Binder mutations against an Escherichia coli sensor kinase

The target was a two-component sensor kinase from Escherichia coli, possibly a single domain of it.

Target sequence: MSKALAVGRSPQDIAATSEQFIASTFHARSQVLLPDDNGKLQPLTHPQGMTPWDDAIAQWSFDKGLPAGAGTDTLPGVPYQILPLKSGEKTYGLVVVEPGNLRQLMIPEQQRLLETFTLLVANALERLTLTASEEQARMASEREQIRNACWRRFRMIYALRSRCCSVRQKS

Starting binder sequence: SDDEEERELRRLARLFGKYLAFVVLNLDDPERQLNIIRRQLSGYSPRHVERVVEELRREVERLRRERRRQ

Backbone model:
């Protein structure tokens, strides 16, 4: 087993491990792209040794959840595949895969294996994203409950003070 | 044939095993990942597929025990 498995706790770690497995399994260079807070894929820099891809088409593929590149009707003449990392109806990332031998990668069995890897990666990214969101929502809810309890306590004290002041005699 | 199918499934188990084990160590419940693999292998004999899935499950548990000791 490798030390990479011991540190795989972030979407970036999953991306890096996936690129390594694609390299060894499919004899292909690849880049996993993940959305930033604005939904824009990062990184924008392209790896050395890969054919540059169209960033706008990559973003389109992510936004629509549709593949592009080799084997598709969108940019069919390029030497790479653009594959959305979909789980259910949502896309959690994108992977660009450029094999050393495109004909070999396009064999149906190889495509089925690649599809399986993209499903596994997408599911992992989904689970990490949902777990993080659930934890943040729970912490925010707990923070709000504490704040509301503090405000109720302050209002109670303030009301007692006001009641005492309003009893003040004029005479 | 059975022999060819068994060889292909053993190759797939090796390919998926290292990757799946990494992914599962980041997740509380590996069964969704194993079900994805089961569905992707639905064209093979169910007996052979379940052997592969069980082998992958055992590999995940082995790696989890190693991680806890470190």
């Amino acid at each position: 087993m490798s030390k990479a498995l011991a540190v795989g706790r972030s979407p970036q770690d999953i991306a890096a491990t996936s690129e390594q497995f694609i390299a060894s399994t499919f004899h292909a260079r690849s880049q996993v792209l993940l959305p930033d807070d604005n939904g824009k894929l990062q990184p924008l820099t392209h790896p050395q040794g890969m054919t540059p891809w169209d960033d706008a088409i990559a973003q389109w593929s992510f936004d629509k959840g549709l593949p592009a590149g080799a084997g598709t009707d969108t940019l069919p003449g390029v030497p790479y595949q653009i594959l959305p990392l979909k789980s259910g109806e949502k896309t959690y990332g994108l992977v660009v895969v450029e094999p050393g031998n495109l004909r070999q990668l396009m064999i149906p069995e190889q495509q089925r294996l690649l599809e399986t890897f993209t499903l596994l990666v997408a599911n992992a990214l989904e689970r990490l994203t949902l777990t993080a969101s659930e934890e943040q929502a729970r912490m925010a809810s707990e923070r709000e409950q504490i704040r509301n309890a503090c405000w109720r306590r302050f209002r109670m004290i303030y009301a007692l003070r006001s009641r005492c002041c309003s009893v003040r005699q004029k005479s | 044939s059975d022999d060819e199918e068994e060889r292909e499934l053993r190759r797939l188990a090796r390919l998926f095993g290292k990757y799946l084990a990494f992914v599962v160590l980041n997740l509380d419940d590996p069964e969704r990942q194993l079900n994805i693999i089961r569905r992707q292998l639905s064209g093979y004999s169910p007996r052979h597929v379940e052997r592969v899935v069980e082998e992958l499950r055992r590999e995940v548990e082995r790696l989890r025990r190693e991680r806890r000791r470190q």

All the structures and binding effects described here were predicted by computation, and none was measured.

Mutant 1. For N26D+Q33F, predicted affinity stayed level with the starting binder, our parent sequence. On the binder's first helix, N26 had rested against target R9, and aspartate added a salt bridge there. On its second helix, Q33 had hydrogen-bonded to target N123 and the backbone of L120. Phenylalanine gave up those bonds while lying against L120, N123 and A124. A gain may have offset a loss, but we could not separate them, and neither mutation was kept.

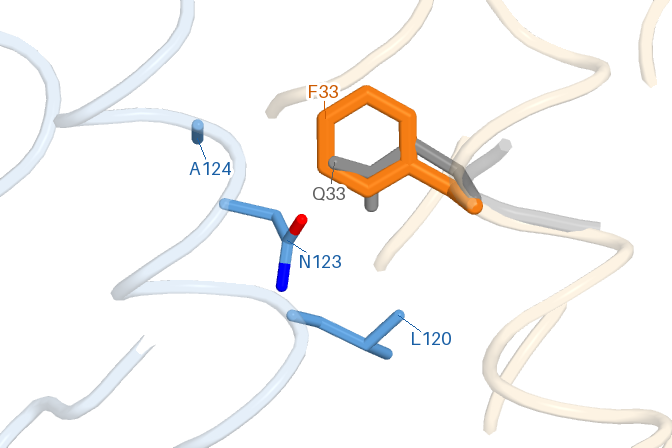
Q33F is shown beside target L120, N123 and A124, with the old side chain gray, the new one orange and the target's residues blue. These views use one predicted model apiece and draw its polar contacts as dashes; the discussion ignores those that don't recur across predictions.

Mutant 2. F16N was a probable impairment to binding. F16, on the binder's first helix, had sat against target L113, T116, F117 and L120, a largely hydrophobic patch. With asparagine there, the model could not place the binder reliably. A small polar amide was presumably a poor substitute for an aromatic ring on such a surface, and F16 stayed.

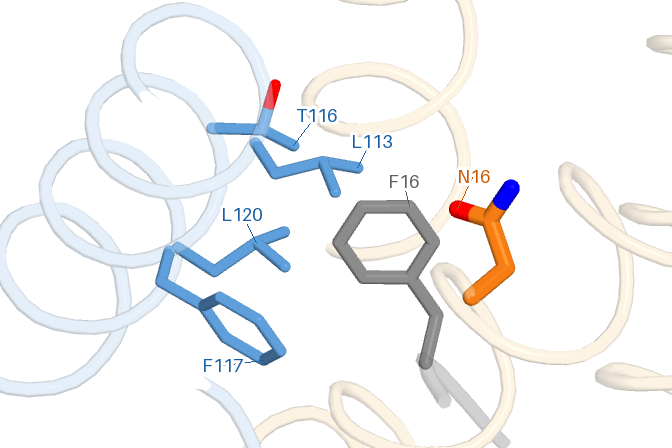
F16N is laid onto the parent's pose, near target L113, T116, F117 and L120.

Mutant 3. The predicted verdict on Y19Q+Q33L was that binding worsened. Y19, a turn along from F16, had touched target T17, S18, F21, F117, L120 and V121, with a hydrogen bond to S18. Glutamine lacked its broad ring, and leucine could not supply the side-chain hydrogen bonds of Q33. No dependable arrangement of the complex emerged, and either loss might have been responsible. We kept the parent sequence.

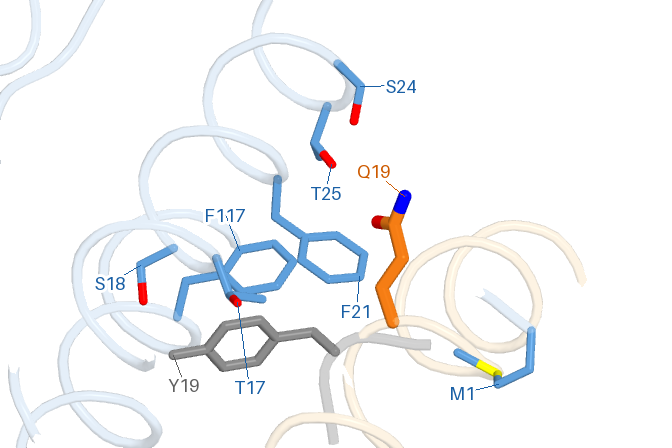
Y19Q is laid onto the parent's pose, with target T17, S18, F21 and F117 among the residues drawn.

Mutant 4. The model suggested that I36L+Y44D left affinity far lower than before. I36, on the binder's second helix, had leaned on target L119, L120 and N123, while Y44, in the following loop, had hydrogen-bonded to target R112. Aspartate might seem a natural partner for arginine, yet the mutant had no convincing docked position. The blame could lie with the reshaped side chain at 36, the lost ring at 44, or both, and the pair was dropped.

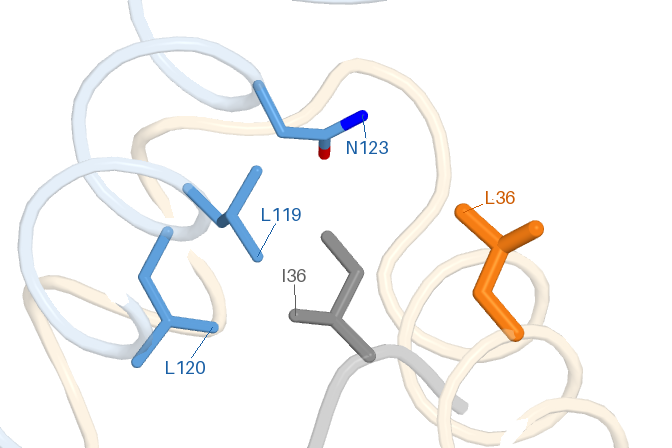
I36L is laid onto the parent's pose, beside target L119, L120 and N123.

Mutant 5. The computed effect of L63E on binding was neutral. L63, on the binder's third helix, had touched M1 at the very start of the target chain, whereas glutamate found no lasting partner. That peripheral contact apparently contributed little. With nothing gained, the parent sequence stood.

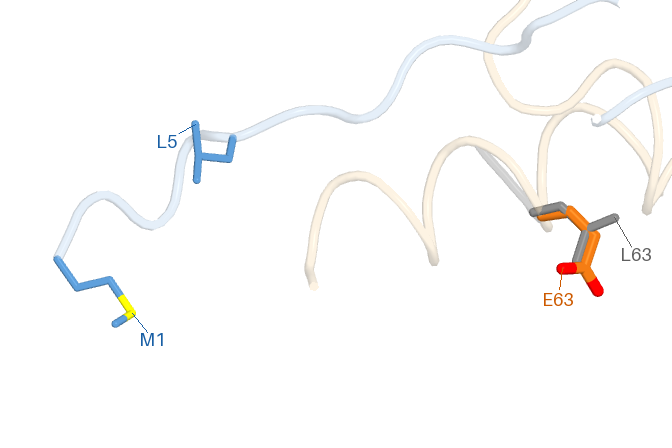
L63E is shown near target M1 and L5.

Mutant 6. For Y19D+Y44F, predicted affinity fell steeply relative to the parent sequence, and the binder's placement became uncertain. Aspartate put a short, charged side chain where Y19 had covered target F21, F117, L120 and V121, a change likely to be costly among hydrophobic neighbors. But phenylalanine also removed the hydroxyl of Y44, which had been hydrogen-bonded to target R112, so we could not blame position 19 alone. Both tyrosines stayed.

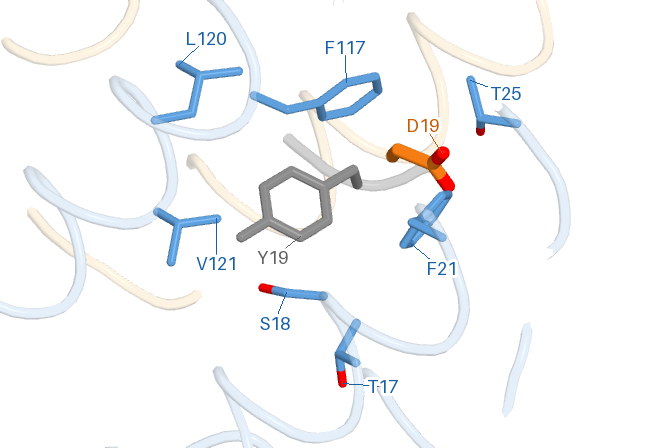
Y19D is laid onto the parent's pose, with target S18, F21, F117, L120 and V121 among the residues drawn.

Mutant 7. K18P+A21V was a probable wash for binding. Both positions lay on the binder's first helix. K18 had touched target F21 and proline did not, while binder position 21 made no persistent contact as either alanine or valine. The binder shifted on the target. Proline usually strains a helix, so the tolerance was surprising, but it suggested that the lysine contact was dispensable. Neither mutation was carried forward.

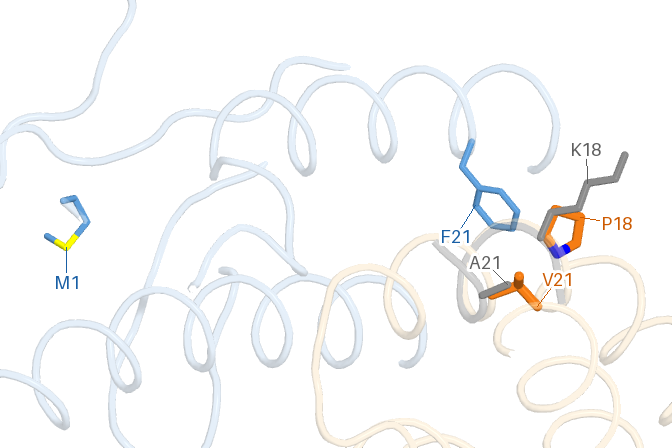
K18P+A21V is shown with target M1 and F21.

Mutant 8. The predicted verdict on D3E+N26Y was that binding improved. Where N26 had touched only target R9, tyrosine reached R9 and I14 and hydrogen-bonded to the backbone of G8. Binder F22 also picked up a contact with target F21. Position 3, on the first helix, stayed clear of the target before and after. The longer reach of tyrosine was thus the likelier explanation, although it was not tested alone. This mutant became the parent sequence.

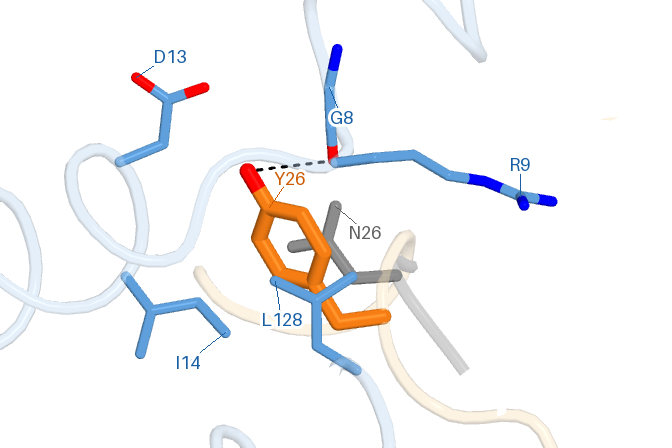
N26Y is shown with target G8, R9, D13, I14 and L128.

Mutant 9. The model suggested that F16N, now in the new parent sequence, left affinity much lower than before. Once again the ring that had covered target L113, T116, F117 and L120 was gone, and the binder had no trustworthy placement. Having tyrosine at 26 evidently could not make up for it, and the mutation was discarded.

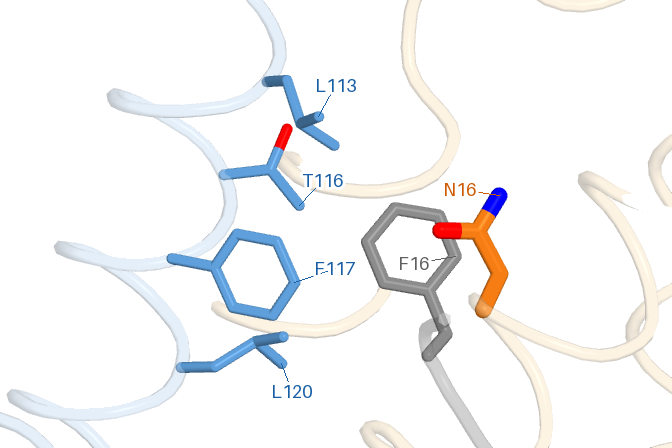
F16N is laid onto the pose of the Y26-bearing parent, near target L113, T116, F117 and L120.

Mutant 10. The computed effect of F16N+L27G was strongly detrimental to binding, and the model again could not settle how the two proteins met. L27, in the loop after the binder's first helix, had no regular contact with the target in this parent. Since F16N alone had done comparable damage, we learned little about the glycine. The parent sequence was unchanged.

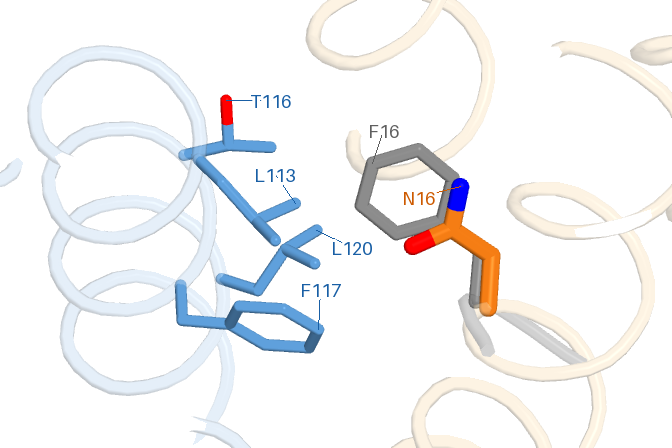
The F16N mutation of this pair is laid onto the parent's pose, beside target L113, T116, F117 and L120.

Mutant 11. For Y26F+Q33V, predicted affinity fell relative to the parent sequence. Without a hydroxyl, the ring at 26 lost its bond to the backbone of target G8 and lay against D13, I14 and T17. Valine at 33 still touched target L120 but made no hydrogen bonds. The binder moved, and its F22 traded target F21 for F117 and V121. The missing polar contacts plausibly mattered, though we could not say at which position, and both mutations were dropped.

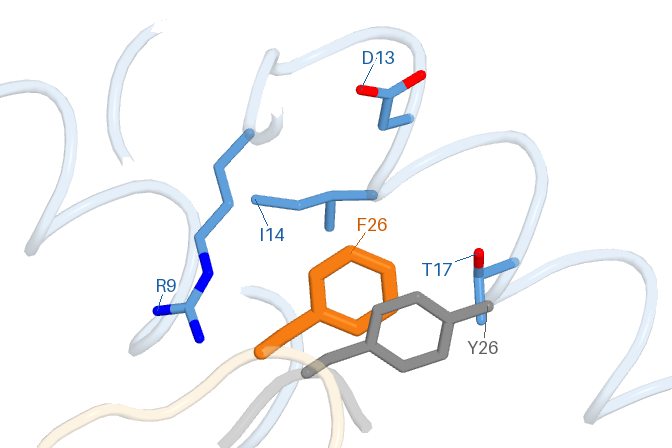
Y26F is shown with target R9, D13, I14 and T17, with the old binder laid onto the new pose.

Mutant 12. L15V+Q33M was a probable impairment to binding. L15, on the binder's first helix, had reached target F21, T25, L113 and F117, but the shorter valine retained only T25. Methionine at 33 lay along target L120, N123 and A124 without glutamine's hydrogen bonds, and the binder changed position. Either the thinner hydrophobic contact or the lost bonds could have accounted for the decline, so we stayed with the parent sequence.

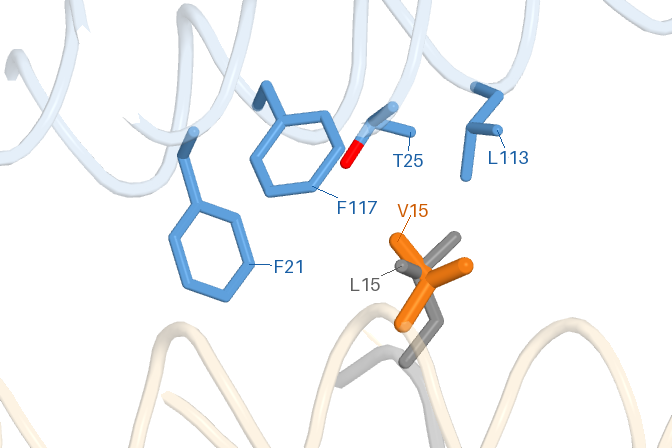
L15V is shown with target F21, T25, L113 and F117.

Mutant 13. The predicted verdict on V23I was that binding improved greatly. V23, on the binder's first helix, had made no sustained contact, whereas isoleucine, larger by one carbon, reached target L120. The binder also resettled. Its Y19 gained contact with target T116 and a hydrogen bond to the backbone of L113, its F22 met F117, and its L15 let go of F21, T25 and L113. The benefit probably reflected this whole rearrangement as well as the added hydrophobic contact. This mutant became the parent sequence.

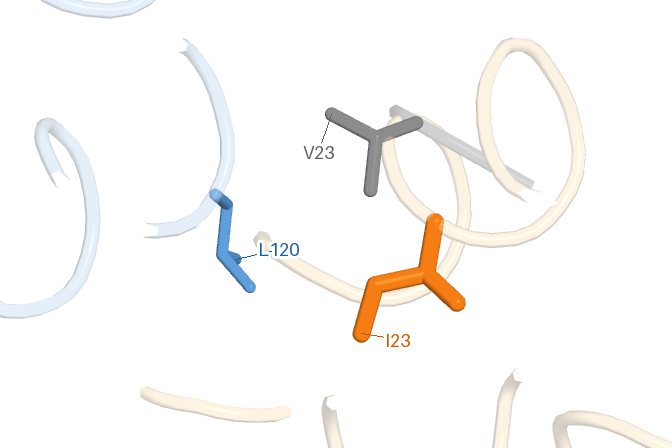
V23I is shown beside target L120, with the old binder laid onto the new pose.

Mutant 14. The model suggested that L27G left affinity far lower than before. In the resettled parent, binder L27 lay against target N123 and A124. Glycine lost those contacts, and the neighboring D28 stopped resting on target R127. New contacts from binder I36 to target L120 and N123 did not compensate. Leucine probably both covered the target's surface and steadied the loop, and it was retained.

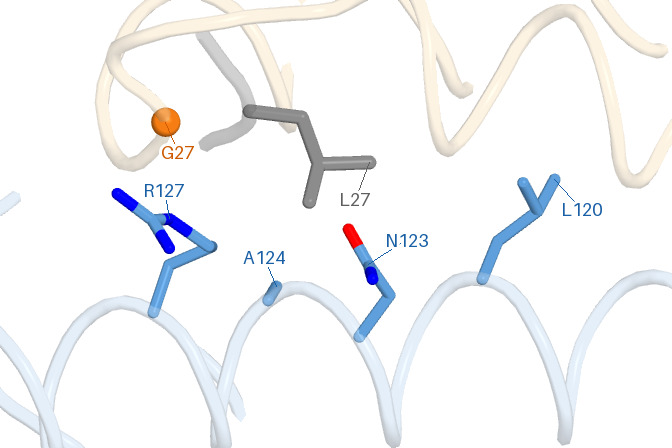
L27G is shown with target L120, N123, A124 and R127.

Mutant 15. The computed effect of Q33I on binding was sharply detrimental, leaving no reliable model of the complex. Here position 33 changed alone. Glutamine had touched target L120 and hydrogen-bonded to N123, and isoleucine was both nonpolar and branched close to the backbone. Shape may have mattered along with the lost bond, since phenylalanine had been tolerated alongside N26D in the starting binder. Q33 stayed.

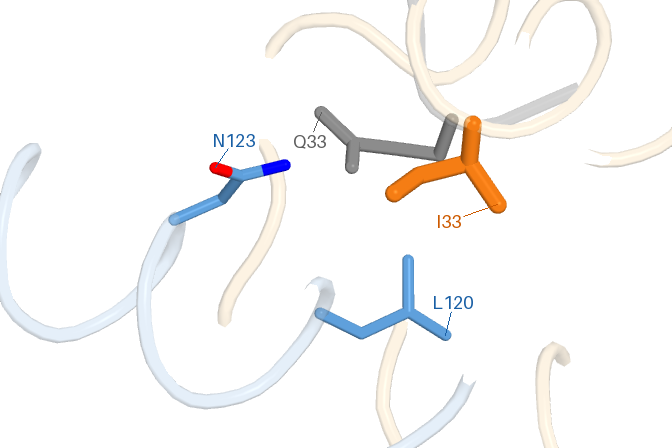
Q33I is laid onto the parent's pose, beside target L120 and N123.

Mutant 16. For V24I, predicted affinity fell relative to the parent sequence. Neither side chain at this first-helix position engaged the target, yet the binder shifted. Its R11 lost a salt bridge to target E109, and its Y19 lost T116 and the bond to the backbone of L113. Binder L12, F16 and Q33 gained contacts, apparently not enough. The extra bulk may have acted indirectly, through the binder's own packing, and the mutation was not kept.

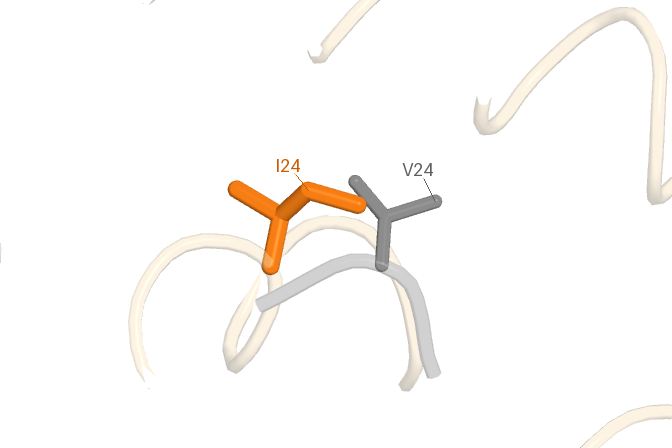
V24I is shown with no target residue close enough to be drawn.

Mutant 17. Y44F was a probable impairment to binding, and a severe one. In this parent, the binder's loop residue Y44 no longer had a consistent target partner, and phenylalanine had none either. The contacts did not explain the result. We kept the tyrosine.

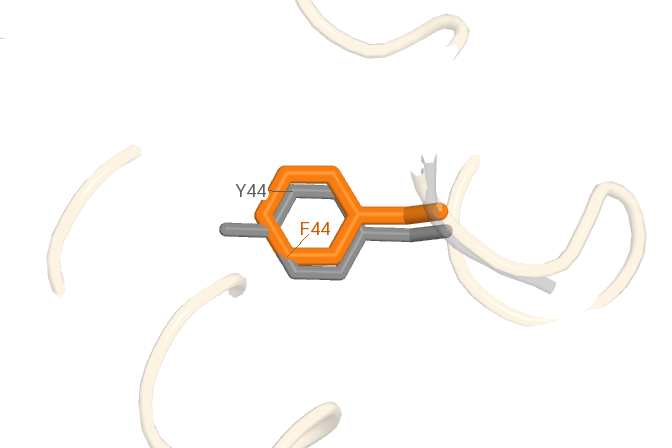
Y44F is shown without target residues, as none lies close enough.

Mutant 18. The predicted verdict on D28W was that binding worsened greatly. D28, in the loop between the binder's first and second helices, had formed a salt bridge with target R127. Tryptophan touched target E134 instead, and the binder moved. Its R11 lost target E109, while its Y19 exchanged L113 and T116 for S18 and V121. The acidic side chain had probably helped fix the binder's position, and we retained it.

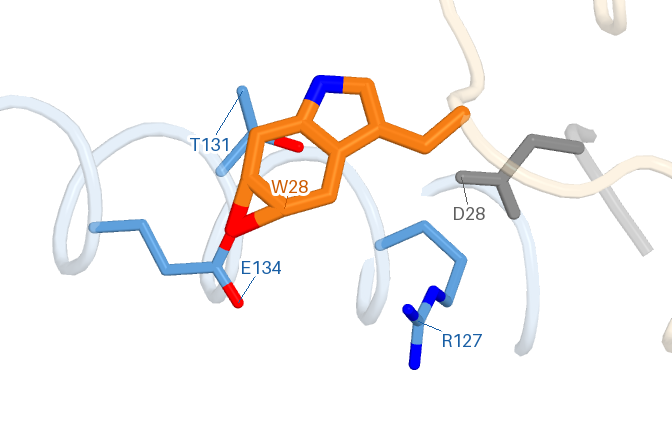
D28W is shown with target R127, T131 and E134.

The best design overall was therefore mutant 13, which carried D3E+V23I+N26Y and was predicted, with a confidently modelled interface, to bind far better than the starting binder.

Final binder sequence: SDEEEERELRRLARLFGKYLAFIVLYLDDPERQLNIIRRQLSGYSPRHVERVVEELRREVERLRRERRRQ

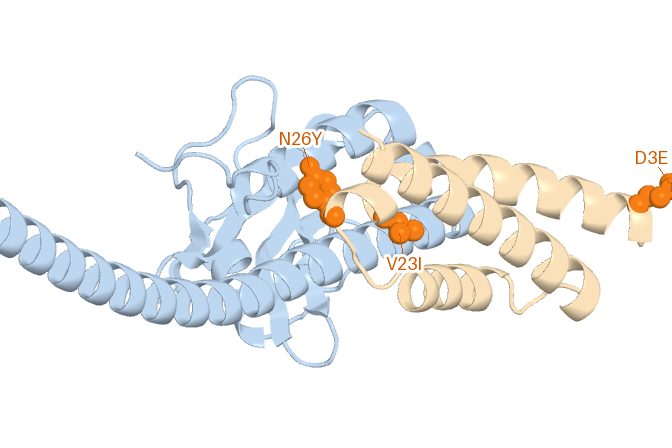
The whole final complex is shown with the target pale blue, the binder pale orange and the side chains that differ from the start as orange spheres.

What did this target want from a binder? The predictions favored hydrophobic coverage of the helical surface running through target L113, T116, F117, L120, V121 and A124. The binder supplied it with aromatic rings at 16, 19 and 22, isoleucine at 23 and leucine at 27, with I36 against target L119. Single mutations supported F16, I23 and L27 directly. The case for Y19 and I36 came from paired mutations, and that for F22 from contacts alone.

Around this core, the predictions favored polar side chains matched to their neighbors. Tyrosine at binder position 26 ended up against target R9 and I14, hydrogen-bonded to D13 and T17. Aspartate at 28 paired with target R127, and glutamine at 33 bonded to N123. Binder R11, R32 and Q40 met target E109, E126 and T116 respectively, although they were never varied.

The predictions argued against small polar or charged replacements for the central rings, glycine at 27, tryptophan at 28 and isoleucine at 33. They also favored keeping V24 and Y44, even though neither held on to the target in the final model. Added bulk was favored where it reached the target's hydrophobic surface, as at 23, and disfavored one position along at 24.